Designing an antibody against a Coriobacteriia nucleotidyltransferase domain

The surface this antibody Fv covers lies where helix meets strand on a nucleotidyltransferase domain-containing protein from Coriobacteriia, and it mixes hydrophobic and charged side chains. All structures and binding outcomes here are computed by a prediction model, not measured.

Target sequence: MENTGIKQSVLESIVECARRHGLARVVLFGSRARGSHRPKSDIDLALAGGDQTRFVLDLEEEAPTLLRFDFVNLDGPASPELLARIQTDGKVLYEEAR

Starting antibody: VH: QVQLVQSGAEVKKPGSSVKVSCKASGGTFSGSAVSWVRQAPGQGLEWMGWIIPDFGITNYAQKFQGRVIITADESSNTAYMELNSLKSEDTAVYYCAKTEDRRMGNTELAPRGGFDIWGQGTMVTVSS VL: DIVLTQTPLSLPVSLGDQASISCRSSQSPLYINTALYAHWYLQKPGQSPKLLIYKLLRRASGVPDRFSGSGSGTDFTLKISRVEAEDLGVYFCSQVSSNGPLTFGAGTKLELK

In silico complex, binder last:
Amino acid sequence: MENTGIKQSVLESIVECARRHGLARVVLFGSRARGSHRPKSDIDLALAGGDQTRFVLDLEEEAPTLLRFDFVNLDGPASPELLARIQTDGKVLYEEAR
Amino acid sequence: QVQLVQSGAEVKKPGSSVKVSCKASGGTFSGSAVSWVRQAPGQGLEWMGWIIPDFGITNYAQKFQGRVIITADESSNTAYMELNSLKSEDTAVYYCAKTEDRRMGNTELAPRGGFDIWGQGTMVTVSS
Amino acid sequence: DIVLTQTPLSLPVSLGDQASISCRSSQSPLYINTALYAHWYLQKPGQSPKLLIYKLLRRASGVPDRFSGSGSGTDFTLKISRVEAEDLGVYFCSQVSSNGPLTFGAGTKLELK
């Protein structure tokens, strides 16, 4: 995942946690997806499917980073503007296998 | 195990100030966030503010903005809460509490975890 | 500021009953994790509050498994599967707002019928 400033160990934590909790998809969005982030910028993740509550709680404890995560539920009532931004800028970090 | 030990009870006159101390014993405030919470007799819990001692970052409840000063001295492992311009309605038990779950990020460094260690409370009575 | 609305304010029970206490947040959750920074405390008479549940559903150290937390969106629930005498007291929910301030609910007194 190029130009996001996210360490490989953190990406691996996201993927493993997503698989463990049965998420359908995890999409990076925001400044890190655009490459315009600062070193302390948040990691913004949009989530589809699965047990998102357990995913969020476990990832925040397990990921080897001091950076803040923000999580948006793609199955929830996100605004059309936010969904468009995710679709425009988003980078898929995880998508379930069939 | 960490304990939070608070200063003793105080009786104050209206218009004066009080400064309550909260000392970490058997541990440290390093890596912690500390809140001050008060409880008037027969009432619920009322949050006053928190400090992240490592960075000196504070956040105060709007009700107390301008009257409360929360500080910490890391060398003595002691946090302080000073409340100025005391009124009779400030009569309460004042608690300190800590959590180690404070996040570092761009603009939202705040205590995200529950406060799992509480001081014994300090009764402050304001009467003429 | 966030307003936390607890219901009921008084909950009379018999020992062995299941108890359920609700807390509703005025915070509009843009992000999932904002809603998850909700906690539950028990205060017994003459004592400091004690943390029971943190981050919506995690039990604090030493808290029996008859206590459970749950919730979604702006609604949080504390359940006690079988009330014991040591569980009596006042329960407070709390939440940290997205911009840092903390709020407590008004409390729910769990008491014998």

Antibody residues are marked heavy or light and numbered sequentially along each chain; unmarked residues belong to the target. The starting design, which cannot be placed reliably on the target, is the first running best.

What do heavy R103D and heavy E108W do in CDR-H3?

Prediction: The design ranks worse. One replacement reverses a charge and the other trades an acid for a bulky ring, but neither design has a dependable placement, so contacts cannot explain the result.

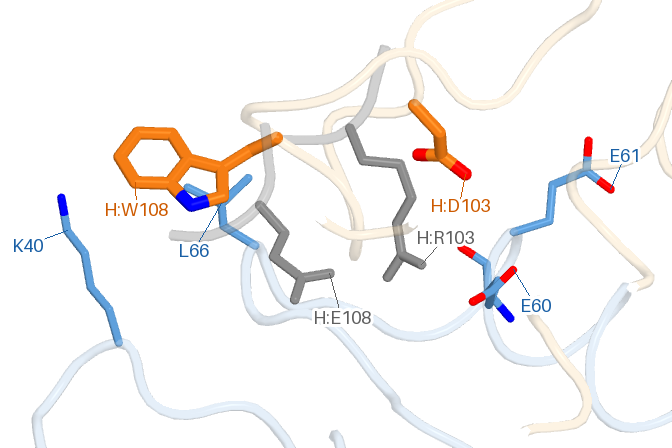
Heavy R103D and E108W are overlaid near target K40, E60, E61 and L66, with old side chains gray, new ones orange and target residues blue. Only one of the repeated predictions is pictured each time, with dashes for its possible hydrogen bonds; the text counts only contacts that most of the models share.

What about heavy M104Y, in the same loop?

Prediction: It is predicted to bind better and becomes the running best. The antibody now settles into a definite position. The tyrosine makes no consistent target contact, so it may act indirectly, by shaping the loop.

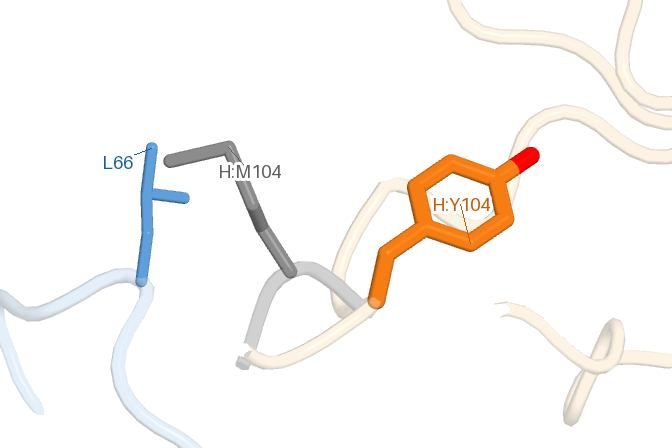
Heavy M104Y is shown with target L66.

How do heavy R103S and light Y37F fare together?

Prediction: Predicted affinity decreases, and the placement becomes uncertain. Heavy R103 hydrogen-bonds to the backbone of E60 and T65, while light Y37, in CDR-L1, hydrogen-bonds to E60. Serine lacks arginine's reach and phenylalanine lacks the hydroxyl, so either could contribute.

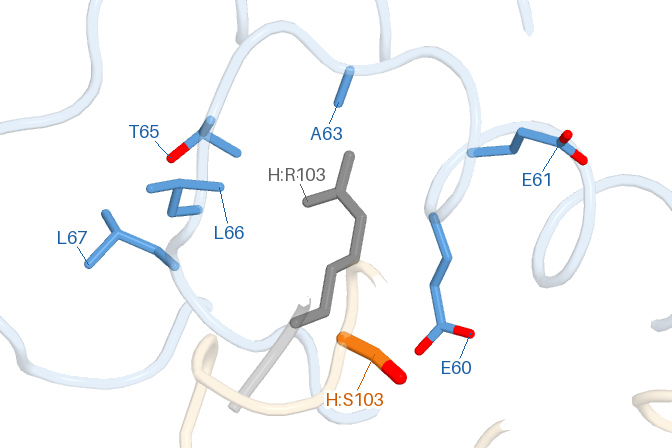
Heavy R103S is overlaid near target E60, E61 and T65.

What follows from light Y31G and light L36F in CDR-L1?

Prediction: The variant is expected to be a weaker binder, with no clear position. Light Y31 rests against strand residues D70, F71 and V72, and light L36 against helix residues T53, V56 and L57. Glycine gives up side-chain packing, and phenylalanine may crowd the helix.

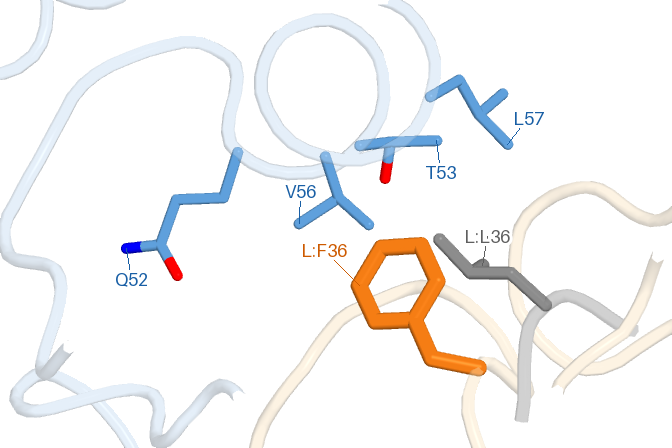
Light L36F is shown with target T53, V56 and L57.

What does light N33K do alone?

Prediction: The modelled interface deteriorates. The asparagine hydrogen-bonds to E60 and the F69 backbone and lies against F71. Lysine might seem to suit an acidic neighbor, yet the placement becomes unreliable, suggesting that an amide fits here better than a long, charged side chain.

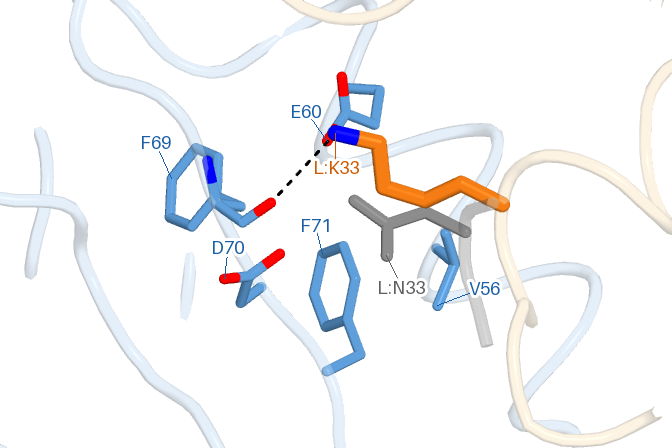
Light N33K is shown with target E60, F69 and F71.

What happens with light Y54S in the framework and light L56Y in CDR-L2?

Prediction: The design ranks far worse and loses its defined position. Light Y54 has no consistent target contact and light L56 only grazes T53, so direct contacts do not account for so large a drop.

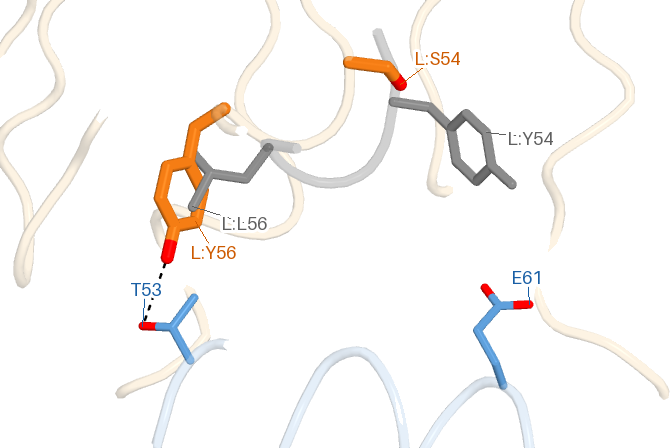
Light Y54S and L56Y are shown with target T53 and E61.

How does a trial combining light I32R, L36T, Y37F and Y54H turn out?

Prediction: It is predicted to bind far worse, with an uncertain placement. Light I32 sits against V56, F71, V72 and N73 and shares a backbone hydrogen bond with F71. Arginine probably suits that largely hydrophobic patch poorly, and threonine offers the helix less nonpolar surface than light L36, but no replacement is isolated.

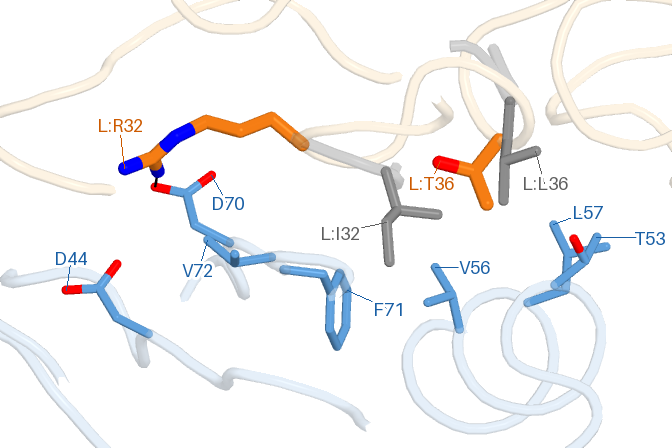
Light I32R and L36T are shown with target V56, L57, F71 and V72.

What is the effect of light K55I and light L56F in CDR-L2?

Prediction: Predicted affinity decreases sharply, and no reliable placement remains. Light K55 merely brushes target L57, as light L56 does T53. Such faint contacts leave the loss unexplained.

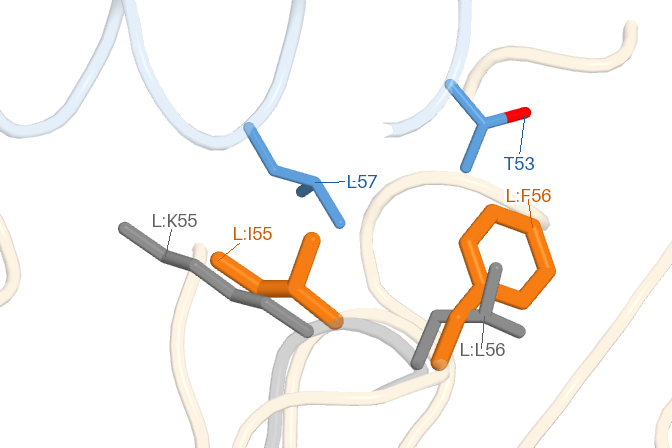
Light K55I and L56F are overlaid near target T53 and L57.

What comes of light I32L, A38V, L57I and P101I, spread across the light-chain loops?

Prediction: The modelled interface improves, and all four enter the running best. Light L32 keeps V56, F71 and the backbone bond, exchanging V72 and N73 for Q52. Light I57 reaches T53 and R54 as well as its predecessor's partner, target L57. Light positions 38 and 101 make no consistent contact before or after, and heavy R112 stops resting against R68. A better hydrophobic fit is plausible, though the credit cannot be divided.

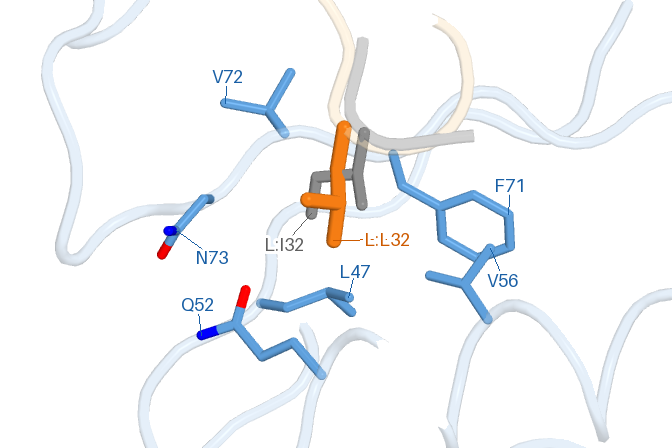
Light I32L is shown with target Q52, V56, F71 and V72.

How does light L36A fare?

Prediction: It is expected to be a weaker binder. The leucine covers V56 and L57 on the target helix, and with alanine the placement becomes doubtful. A lone methyl group probably cannot span that hydrophobic surface.

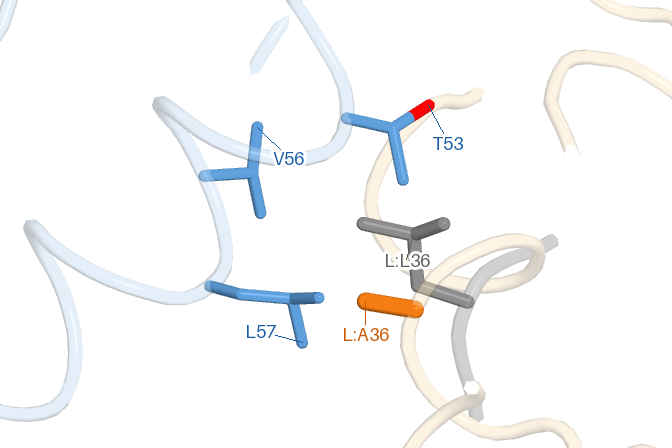
Light L36A is shown with target T53, V56 and L57.

What does the charge reversal heavy R112D do in CDR-H3?

Prediction: It ranks worse. The arginine lies near the similarly positive R68, so an acid looks attractive, but the aspartate finds no lasting partner. Removing an apparent repulsion need not create an attraction, and the contacts do not explain the decline.

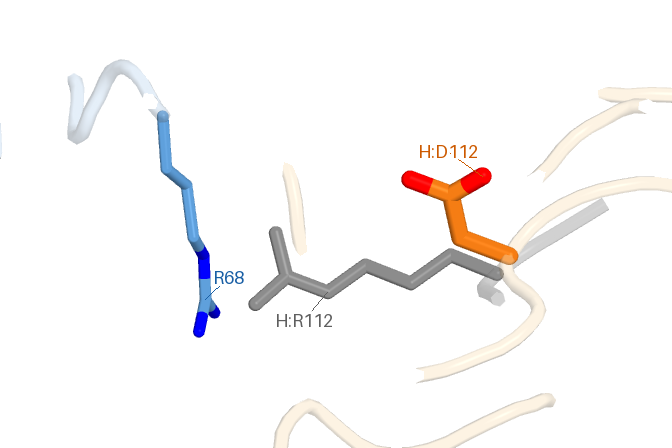
Heavy R112D is shown with target R68.

What about heavy R103A with light Y31H?

Prediction: The pair is predicted to bind worse. Alanine drops a faint touch on L66, and histidine swaps tyrosine's packing along D70, F71 and V72 for a hydrogen bond to D70. The antibody shifts: heavy R112 forms a salt bridge with E60, light L30 meets A78 and light N33 bonds to the F71 backbone, while light L32 leaves Q52. These gains apparently fail to offset the losses.

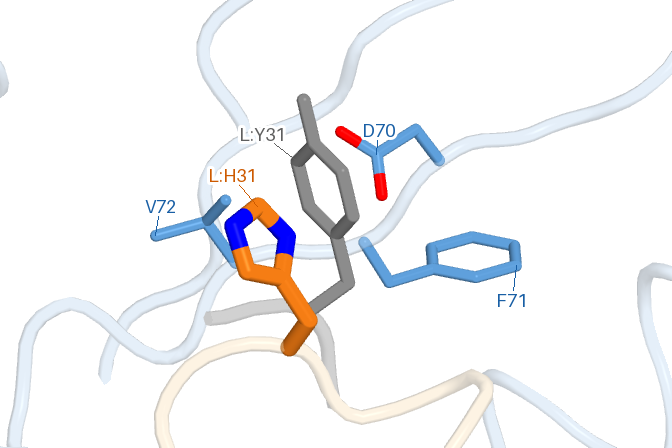
Light Y31H is shown with target D70, F71 and V72.

What happens when heavy A110V, in CDR-H3, accompanies light Y37F?

Prediction: The modelled interface deteriorates. Valine just reaches R68, which alanine does not. Phenylalanine lies against E60 but cannot make tyrosine's hydrogen bond. Light K55 gains a salt bridge with E61, while light Y31 loses F71. Leaving E60 beside a purely nonpolar ring may be part of the cost.

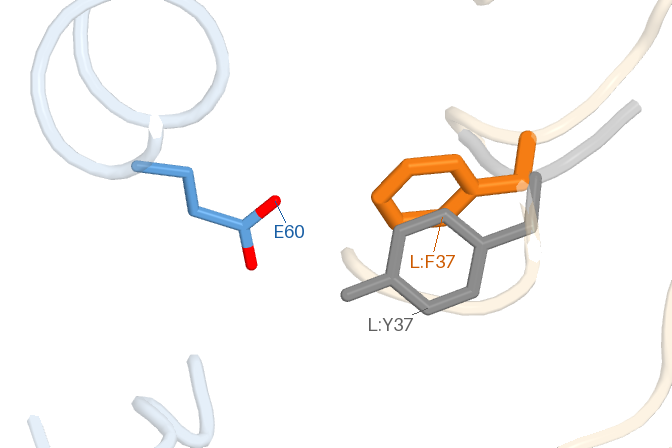
Light Y37F is shown with target E60.

How do light N33Q and light Y37R fare together?

Prediction: Predicted affinity increases, making this the running best. Glutamine keeps the amide but reaches farther, trading hydrogen bonds with E60 and the F69 backbone for ones with D70 and the F71 backbone. Arginine gives up tyrosine's bond to E60 without finding a firm contact. Light L30 gains A78 and L82, and light Y31 loses F71. A closer fit along the strand may outweigh the lost E60 bonds.

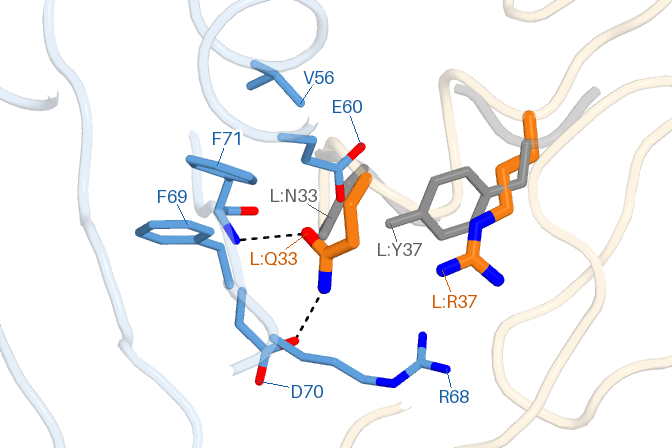
Light N33Q and Y37R are shown with target E60, F69, D70 and F71.

What do heavy G105E and heavy N106D do in CDR-H3?

Prediction: The design ranks far better and becomes the running best. Neither original residue contacts the target consistently; afterward, only heavy D106 does, skimming R68. Elsewhere, light R37 forms a salt bridge with E60, light Q33 adds a bond to the F69 backbone and light L32 gains V72, while light L36 loses contact with T53. The acids may favor the region around positive R68 and help seat the light chain, though their own contacts explain little.

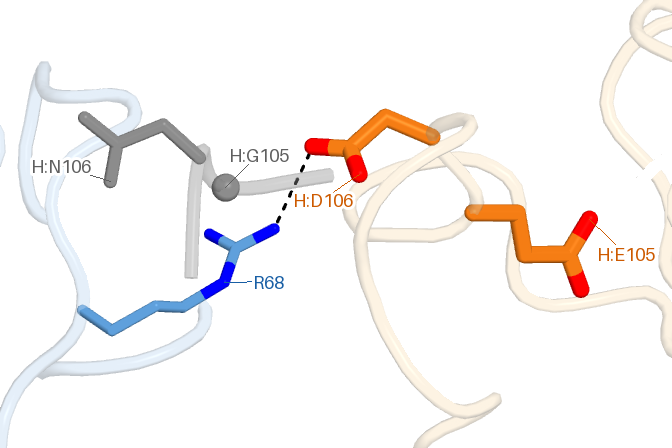
Heavy G105E and N106D are overlaid near target R68.

What results from heavy D106H with light Q33M, L36F and R37K?

Prediction: It is expected to be a far weaker binder, with no trustworthy placement. Histidine removes the acid near R68, methionine lacks the amide that suits the strand, phenylalanine adds bulk at V56 and L57, and lysine may not reproduce arginine's bridge to E60. Any of these could contribute.

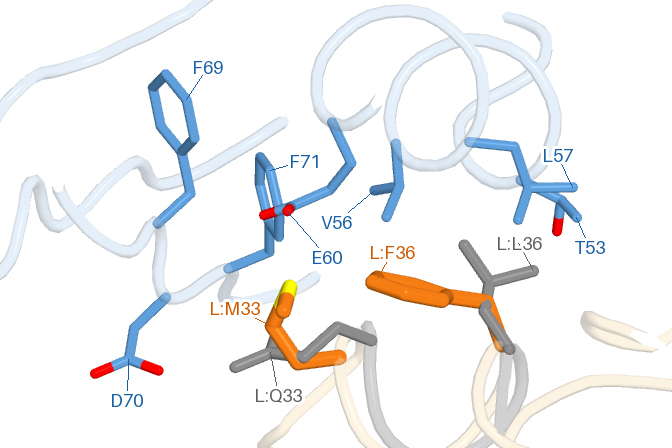
Light Q33M and L36F are shown with target V56, L57, F69, D70 and F71.

The best design overall carries heavy M104Y, G105E and N106D with light I32L, N33Q, Y37R, A38V, L57I and P101I. It is predicted to bind far better than the start, with a confidently modelled interface.

Final antibody: VH: QVQLVQSGAEVKKPGSSVKVSCKASGGTFSGSAVSWVRQAPGQGLEWMGWIIPDFGITNYAQKFQGRVIITADESSNTAYMELNSLKSEDTAVYYCAKTEDRRYEDTELAPRGGFDIWGQGTMVTVSS VL: DIVLTQTPLSLPVSLGDQASISCRSSQSPLYLQTALRVHWYLQKPGQSPKLLIYKLIRRASGVPDRFSGSGSGTDFTLKISRVEAEDLGVYFCSQVSSNGILTFGAGTKLELK

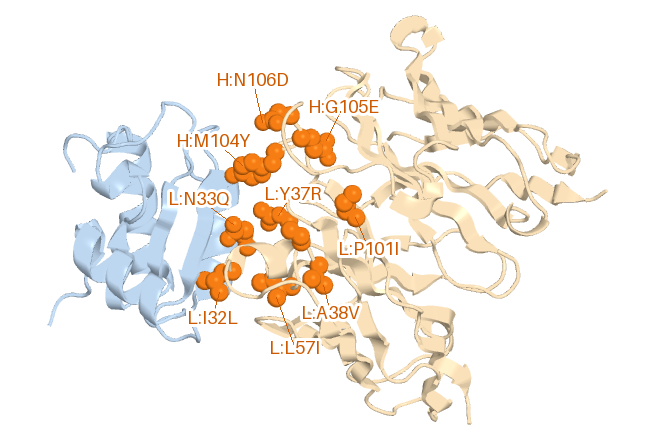
The whole final complex shows the target pale blue, the binder pale orange and side chains that differ from the start as orange spheres.

What does this target want from a binder?

The predictions favor an interface led by CDR-L1. Along the strand from F69 to V72, they favor an aromatic ring at light 31, an aliphatic residue at light 32 with its backbone bonded to F71, and an amide at light 33, while light L30 covers V72 and L82. Along the helix, they favor leucine at light 36 against V56 and L57, an aliphatic side chain at light 57, and arginine at light 37 opposite E60. Light K55 adds packing against target L57, and light R58 pairs with D58 despite nearby R54.

In CDR-H3, they favor keeping heavy R103, which bonds to the E61 backbone, with tyrosine at heavy 104 and the acidic pair at heavy 105 and 106. Single replacements argue against lysine at light 33, alanine at light 36 and aspartate at heavy 112. Combined trials also caution against a charge at light 32 and against disturbing light 54 to 56, even where direct contacts look minor.